# Mutations in a nanobody directed at a HicA family toxin

The target was an addiction module toxin of the HicA family.

Target sequence: MKVREIIRWIEADGWFLVTTRGSHRQYKHLTKRGRVTVAGAMSDEIAPGTRASILKQAGLKERDA

Starting nanobody, numbered sequentially along the chain: QVQLVESGGGVVQPGRSLRLSCAASGFTFPIIFEGWYRQAPGKQRELVASIWSDTGIINYADSVKGRFTISRDNSKNTMYLQMNSLKPEDTAVYYCAKVERGYDTVNPYWGQGTQVTVSS

This is the structural model for those sequences.
Amino acid sequence: MKVREIIRWIEADGWFLVTTRGSHRQYKHLTKRGRVTVAGAMSDEIAPGTRASILKQAGLKERDA
Amino acid sequence: QVQLVESGGGVVQPGRSLRLSCAASGFTFPIIFEGWYRQAPGKQRELVASIWSDTGIINYADSVKGRFTISRDNSKNTMYLQMNSLKPEDTAVYYCAKVERGYDTVNPYWGQGTQVTVSS
Repeated sequence: MKVREIIRWIEADGWFLVTTRGSHRQYKHLTKRGRVTVAGAMSDEIAPGTRASILKQAGLKERDA
Repeated sequence: QVQLVESGGGVVQPGRSLRLSCAASGFTFPIIFEGWYRQAPGKQRELVASIWSDTGIINYADSVKGRFTISRDNSKNTMYLQMNSLKPEDTAVYYCAKVERGYDTVNPYWGQGTQVTVSS
């Protein structure tokens, strides 16, 4: 999964970008606490552990289907 | 002074339709995100439908896909939520929200909400 794709996933849940420093993007949500950090170039592949961490920060579960 | 005003809520029977409106005024900077949220009694407010201003990408919660349609009329500065095939579980206060991005700030705004009740 590419960085662009995980960003689209969290945006679909309502996370919006608040700041970018280098390749590190900070996201906030209107009704969920905390922040989500997504790093890397848009075309980079995301390691499975990084993907799981981003989804956990966003309060999202990986889908089975 | 930013204002978001929802209208179009009401009491309807299951299977019926309603159209919600969100009239906006007073924004100084570009909007990056627009959305409809809902909050049922005793539950957290949840995102129902959204539009991303830069891409035009629209997203729906799984529970409303195929039944609800978000849209906007820029000539009226108004966003809409068409709600078809309404179910009792759609009963909630519905809120519009917009996120304004200034030079070094990101500012969310909420409407006051409109009640939708779906009941026999």

All structures and outcomes described here were predicted by computation, and none was checked by experiment.

## Phenylalanine 33 to tyrosine, threonine 55 to isoleucine

The first design changed the binder's phenylalanine 33 to tyrosine and threonine 55 to isoleucine. Phe33, in the CDR1 loop, had rested against target Gly14, while Thr55, in CDR2, had no consistent partner. Predicted binding was greatly reduced. No reliable bound arrangement emerged, and the effects of the two mutations could not be separated.

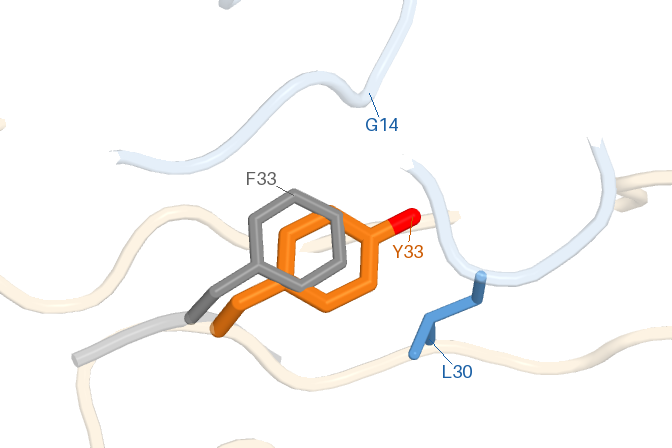
Phenylalanine 33 (gray) to tyrosine (orange), with target Gly14 and Leu30 (blue). These views use one predicted model apiece and draw its polar contacts as dashes; the description keeps to bonds found in a majority of the models.

## Asparagine 59 to phenylalanine, proline 108 to methionine

Asparagine 59 to phenylalanine in CDR2 was paired with proline 108 to methionine in CDR3. The original residues had touched target Ala12 and Leu30, respectively. The pair reduced predicted binding. The nanobody's placement became uncertain, leaving no contacts from which to infer a cause.

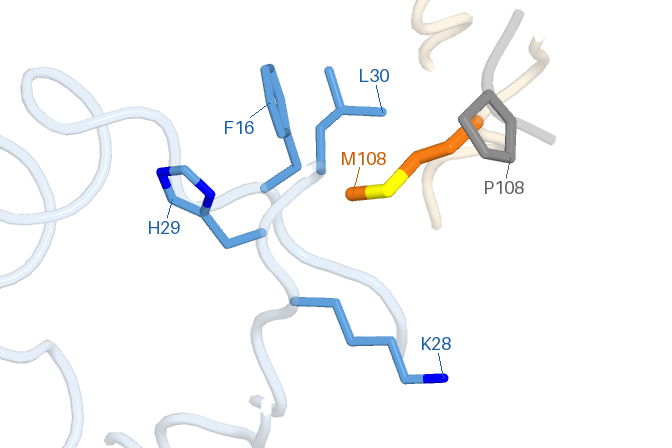
Proline 108 to methionine, with target Phe16, Lys28, His29 and Leu30.

## Asparagine 59 to leucine

Mutating the binder's asparagine 59 to leucine replaced the polar amide beside target Ala12 with a hydrocarbon of similar size. Predicted binding was sharply reduced, and the complex was poorly defined. A polar side chain may have suited this position better.

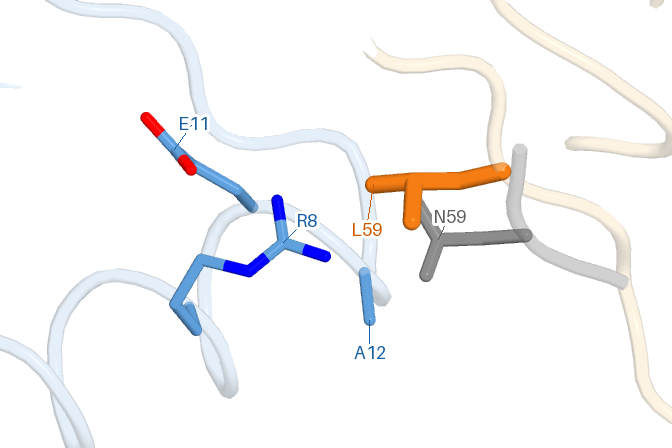
Asparagine 59 to leucine, with target Arg8, Glu11 and Ala12.

## Phenylalanine 33 to tyrosine, arginine 101 to glutamine

This design combined phenylalanine 33 to tyrosine, beside target Gly14, with arginine 101 to glutamine in CDR3. Arg101 had formed a hydrogen bond to the backbone of target Leu17. A large reduction in predicted binding followed, without a dependable structure. Both designs containing Tyr33 had fared badly, but neither had tested it alone.

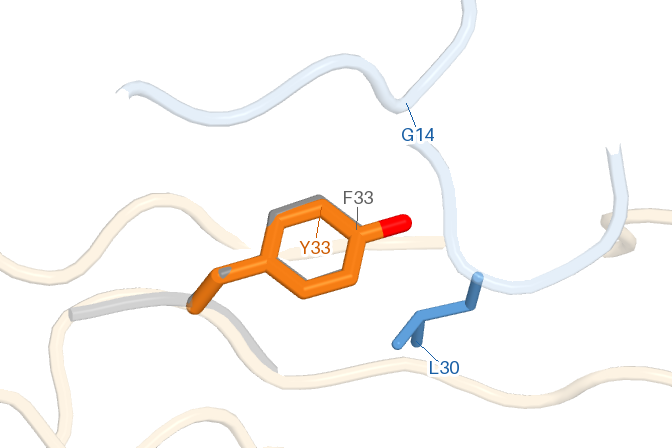
Phenylalanine 33 to tyrosine, with target Gly14 and Leu30.

## Asparagine 59 to phenylalanine

Asparagine 59 to phenylalanine was next made alone, at the binder's contact with target Ala12. Predicted binding was greatly reduced, and no clear binding mode remained. As with leucine, a hydrophobic replacement seemed unsuitable, and it could have accounted for the earlier loss alongside Met108. The starting sequence remained the working design.

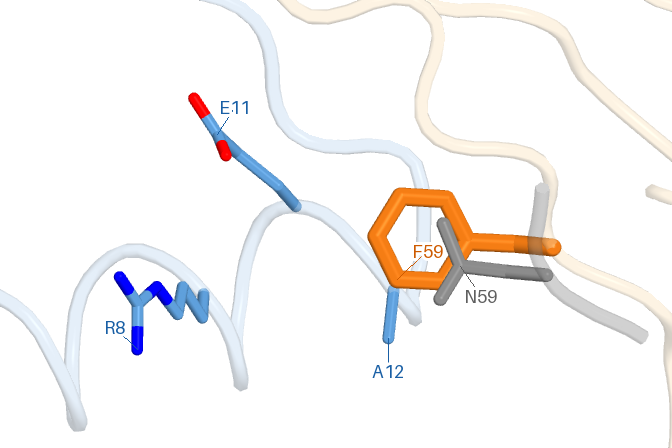
Asparagine 59 to phenylalanine, with target Arg8, Glu11 and Ala12.

## Isoleucine 32 to tyrosine, tryptophan 52 to tyrosine

Isoleucine 32 to tyrosine in CDR1 accompanied tryptophan 52 to tyrosine in CDR2. Ile32 had only grazed target Leu17. Trp52 had lain against target Glu11, Trp15 and Phe16, with a hydrogen bond to the Glu11 backbone. Predicted binding improved, and both mutations entered the working design.

Tyr32 contacted target Phe16, Leu17 and Val18, while Tyr52 contacted target Glu11, Phe16 and Leu17. Both hydrogen-bonded to the Leu17 backbone, and Tyr52 also to Glu11. Elsewhere, binder Phe33 traded target Gly14 for Phe16, and framework Leu47 gained target Ala12 and Gly14. Binder Tyr37 and Asn59 lost target Thr31 and Ala12, respectively. Tyrosine probably suited this target strand because it could cover side chains while bonding to exposed backbone, although neither mutation could be credited alone.

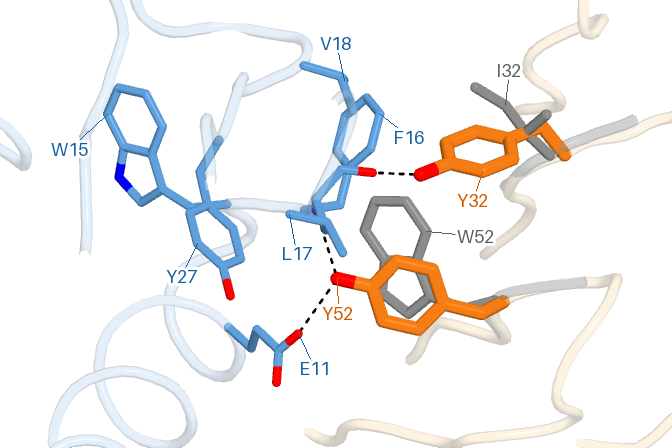
Tryptophan 52 to tyrosine and isoleucine 32 to tyrosine, with the earlier binder superposed on the new pose, beside target Glu11, Phe16, Leu17 and Val18.

## Tyrosine 52 to leucine, alanine 97 to phenylalanine

The binder's tyrosine 52, bonded to target Glu11 and Leu17, was changed to leucine, and alanine 97 in CDR3, which brushed target Leu30, to phenylalanine. Predicted binding was strongly reduced. Phe97 leaned on Leu30, but Leu52 merely touched Glu11, and binder Leu47 left target Ala12 and Gly14. Losing the ring and hydrogen bonds at position 52 was the likelier cause.

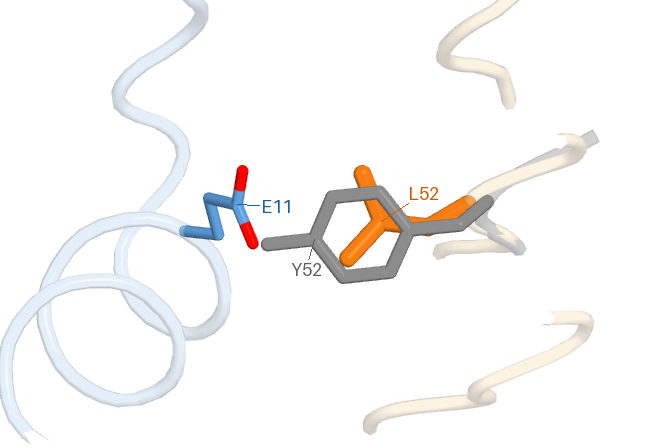
Tyrosine 52 to leucine, with the earlier binder superposed, beside target Glu11.

## Phenylalanine 33 to isoleucine

Phenylalanine 33 to isoleucine replaced a binder ring that now lay against target Phe16. Predicted binding was essentially unchanged, and the mutation was not kept. Ile33 still met Phe16, although binder Tyr52 lost its packing against target Glu11. A branched hydrophobic side chain could apparently stand in for the ring.

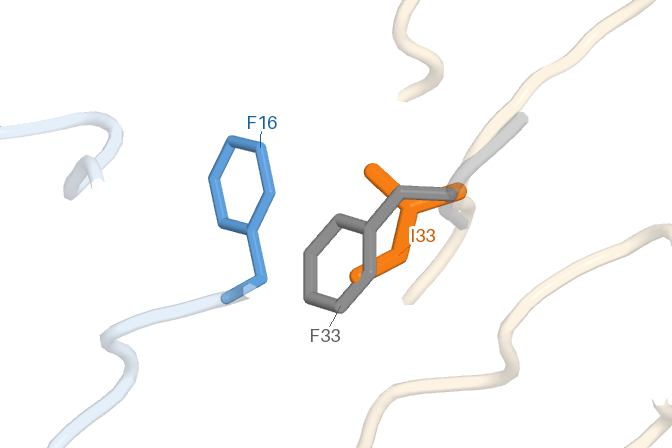
Phenylalanine 33 to isoleucine, with target Phe16.

## Tyrosine 52 to methionine

Tyrosine 52 to methionine put a flexible chain where the binder had engaged target Glu11, Phe16 and Leu17. This single mutation greatly reduced predicted binding. The nanobody could not be placed reliably, plausibly because methionine supplied neither a flat ring nor a hydroxyl.

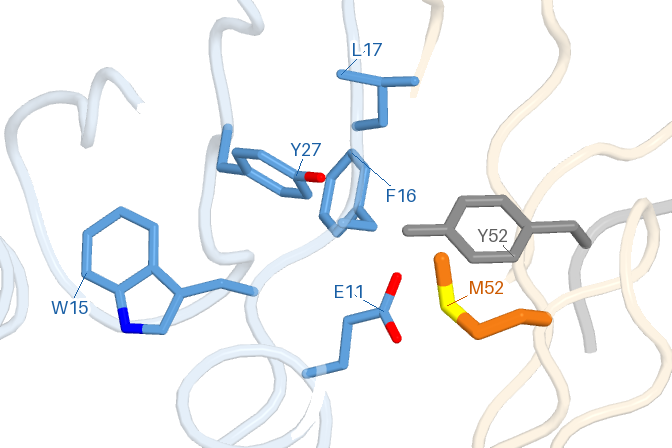
Tyrosine 52 to methionine, with target Glu11, Trp15, Phe16, Leu17 and Tyr27.

## Tyrosine 32 to glutamine, asparagine 59 to leucine

The binder received tyrosine 32 to glutamine and asparagine 59 to leucine. Tyr32 had covered target Phe16 through Val18, and Asn59 now touched target Glu11. Predicted binding was reduced. Leu59 kept the Glu11 contact, while Gln32 bonded to the backbone of Val18 instead of Leu17 and gave up the ring's packing. Binder Leu47 also lost target Ala12. A hydrogen bond alone may not have replaced the tyrosine, but Leu59 had been unfavorable before.

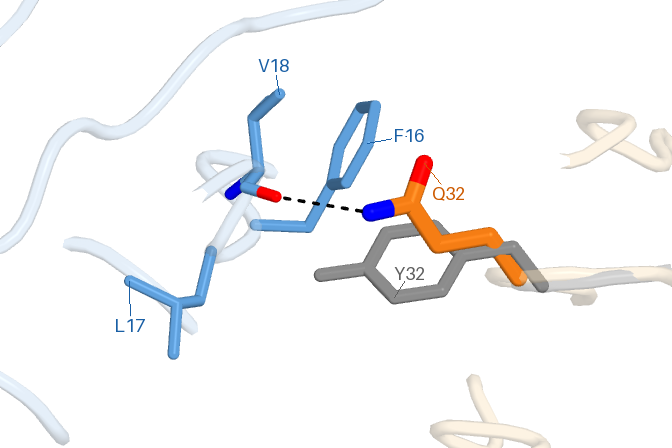
Tyrosine 32 to glutamine, with target Phe16, Leu17 and Val18.

## Tyrosine 32 to tryptophan, tyrosine 52 to leucine

Tyrosine 32 to tryptophan and tyrosine 52 to leucine replaced both binder tyrosines bonded to the backbone of target Leu17. The reduction in predicted binding was large. No trustworthy complex was obtained, so Trp32 could not be judged, but the result agreed with the other removals of Tyr52.

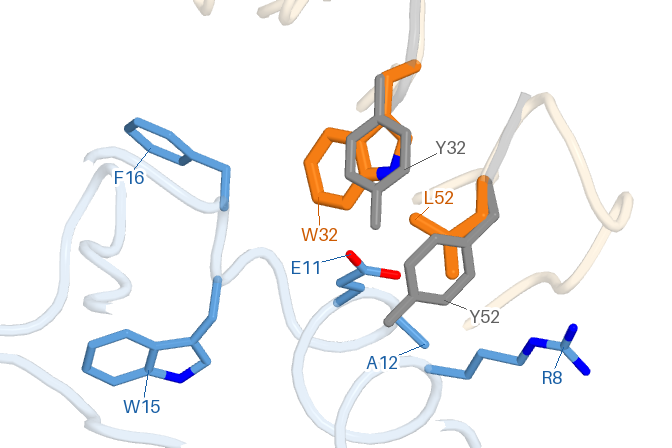
Tyrosine 52 to leucine and tyrosine 32 to tryptophan, with the earlier binder superposed, beside target Arg8, Glu11, Ala12, Trp15 and Phe16.

## Phenylalanine 33 to tyrosine

Phenylalanine 33 to tyrosine, made alone, added a hydroxyl to the binder ring touching target Phe16. Predicted binding improved, and Tyr33 joined the working design. It lay against Phe16 as before, with no new hydrogen bond to the target, so the contacts did not explain the gain. Its earlier poor showings may have reflected the accompanying mutations or the different setting before Tyr32 and Tyr52 arrived.

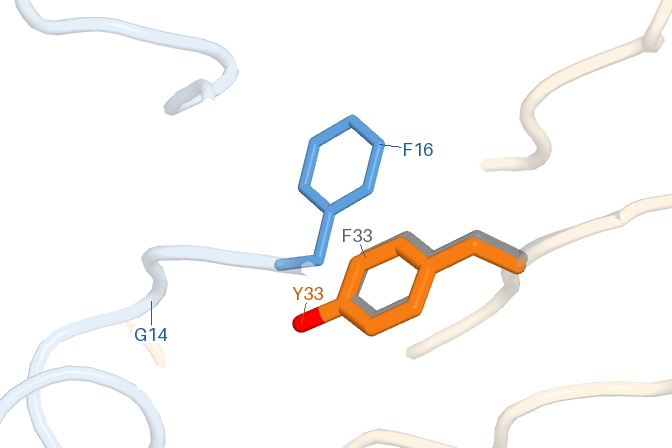
Phenylalanine 33 to tyrosine, with target Gly14 and Phe16.

## Tyrosine 33 to isoleucine, tyrosine 52 to arginine

Tyrosine 33 to isoleucine was combined with tyrosine 52 to arginine. Both binder rings had touched target Phe16, and Tyr52 had bonded to target Glu11 and Leu17. Predicted binding was severely reduced, and the binding mode became unclear. Since Ile33 had been tolerated earlier, Arg52 was the more probable cause, despite a charge complementary to Glu11.

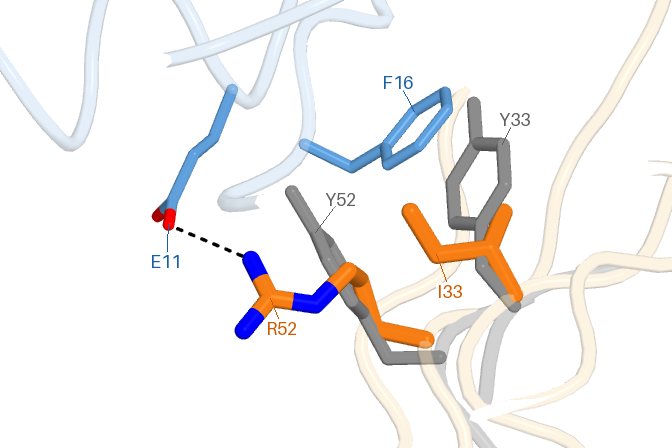
Tyrosine 52 to arginine and tyrosine 33 to isoleucine, with the earlier binder superposed, beside target Glu11 and Phe16.

## Tyrosine 32 to asparagine, valine 99 to tryptophan

This design changed tyrosine 32 to asparagine and, in CDR3, valine 99 to tryptophan. Tyr32 had contacted target Phe16 and Leu17, and Val99 target Leu30. Together they greatly reduced predicted binding. Trp99 reached both Phe16 and Leu30, but Asn32 made no lasting contact, and framework Trp110 lost target Thr31. Asparagine was probably too short to engage the strand, and the bulk of Trp99 may also have disturbed its neighbors.

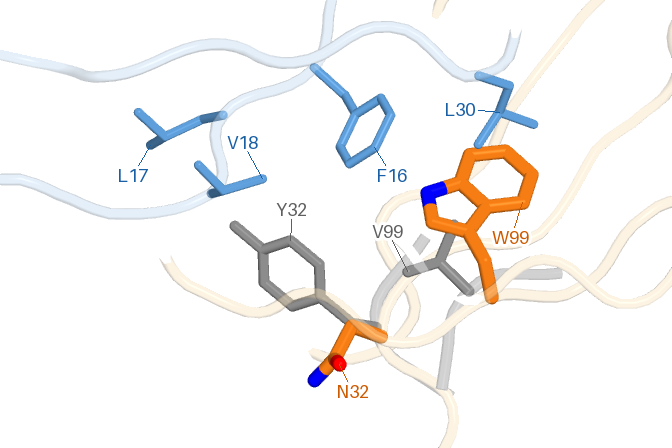
Valine 99 to tryptophan and tyrosine 32 to asparagine, with target Phe16, Leu17, Val18 and Leu30.

## Tyrosine 33 to tryptophan, tyrosine 52 to leucine

Tyrosine 33 to tryptophan and tyrosine 52 to leucine altered two binder contacts with target Phe16. Predicted binding was much reduced, and the nanobody shifted on the target. Trp33 touched target Gly14 and Leu30 and bonded to the Glu11 backbone, while Leu52 touched only Glu11. Binder Tyr32 lost its packing against target Leu17 and bonded to Glu11, and binder Ser50 bonded to the backbone of target Ala12. These new bonds apparently could not make up for the diminished hold on the strand.

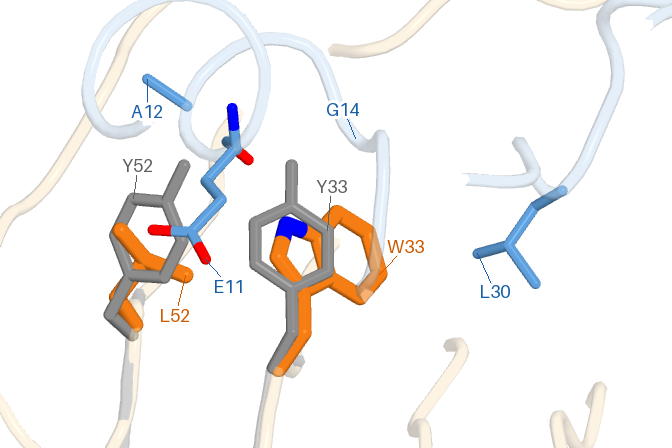
Tyrosine 52 to leucine and tyrosine 33 to tryptophan, with the earlier binder superposed, beside target Glu11, Ala12, Gly14 and Leu30.

## Tyrosine 52 to phenylalanine

Tyrosine 52 to phenylalanine removed only the hydroxyl from the binder residue bonded to target Glu11 and Leu17. Predicted binding was reduced. Phe52 still lay against target Glu11 and Phe16 but made neither hydrogen bond, and binder Leu47 lost target Ala12, Asp13 and Gly14. The penalty was smaller than with methionine, suggesting that ring and hydroxyl each contributed.

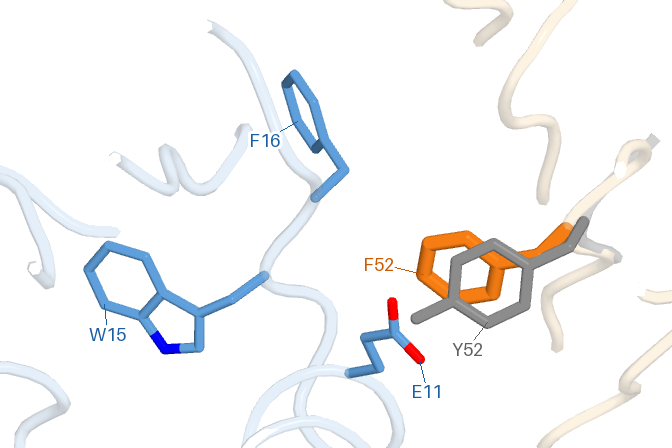
Tyrosine 52 to phenylalanine, with the earlier binder superposed, beside target Glu11, Trp15 and Phe16.

## Isoleucine 57 to arginine, glycine 102 to serine

Isoleucine 57 to arginine in CDR2 and glycine 102 to serine in CDR3 changed two residues without persistent target contacts. Predicted binding improved, and both were carried into the working design. Arg57 formed a salt bridge with target Glu11, whereas Ser102 found no regular partner. The bridge probably outweighed both the nearby positive charge of target Arg8 and the lost packing of binder Tyr32 and Val106 against target Phe16. An effect of Ser102 on its loop could not be excluded.

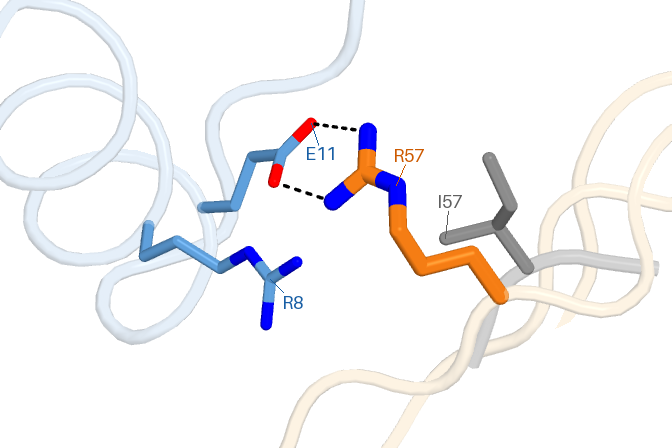
Isoleucine 57 to arginine, with target Arg8 and Glu11.

## The resulting nanobody and the target's preferences

The best design carried Tyr32, Tyr33, Tyr52, Arg57 and Ser102. Its predicted binding was greatly improved over the start, and its interface was modelled with moderate confidence.

Final sequence: QVQLVESGGGVVQPGRSLRLSCAASGFTFPIYYEGWYRQAPGKQRELVASIYSDTGRINYADSVKGRFTISRDNSKNTMYLQMNSLKPEDTAVYYCAKVERSYDTVNPYWGQGTQVTVSS

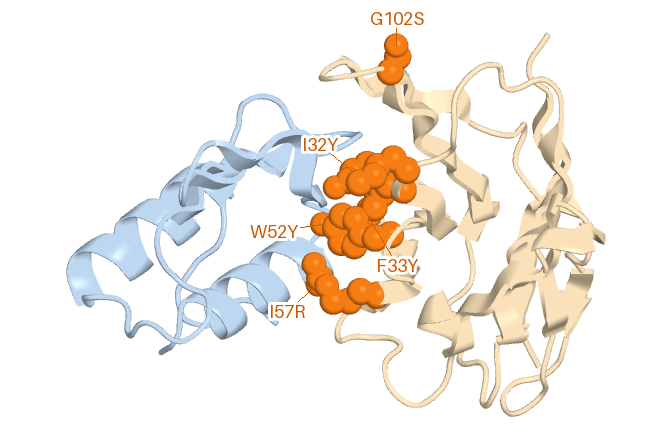
The final complex, with the target pale blue, the binder pale orange and the mutated side chains as orange spheres.

The predictions favored tyrosines along the target strand at Phe16 and Leu17. The clearest preference was at binder position 52, where tyrosine linked the target's helical Glu11 to the Leu17 backbone. Position 32 also appeared to benefit from packing combined with a backbone hydrogen bond. With those two in place, position 33 preferred tyrosine against target Phe16 and tolerated phenylalanine or isoleucine. Arginine at 57, tested only alongside Ser102, offered Glu11 a complementary charge.

Unmutated residues supplied the remaining interface. Binder Tyr37, Arg45, Val99, Pro108 and Trp110 gathered around target Leu30 and Thr31, binder Leu47 covered target Ala12 through Gly14, and binder Arg101 and Val106 met target Val18.

The predictions weighed against replacing binder Tyr52 or placing leucine or phenylalanine at 59 and, less conclusively, against smaller amide side chains at 32. Larger aromatic residues near target Leu30 did not rescue designs that had given up Tyr32 or Tyr52.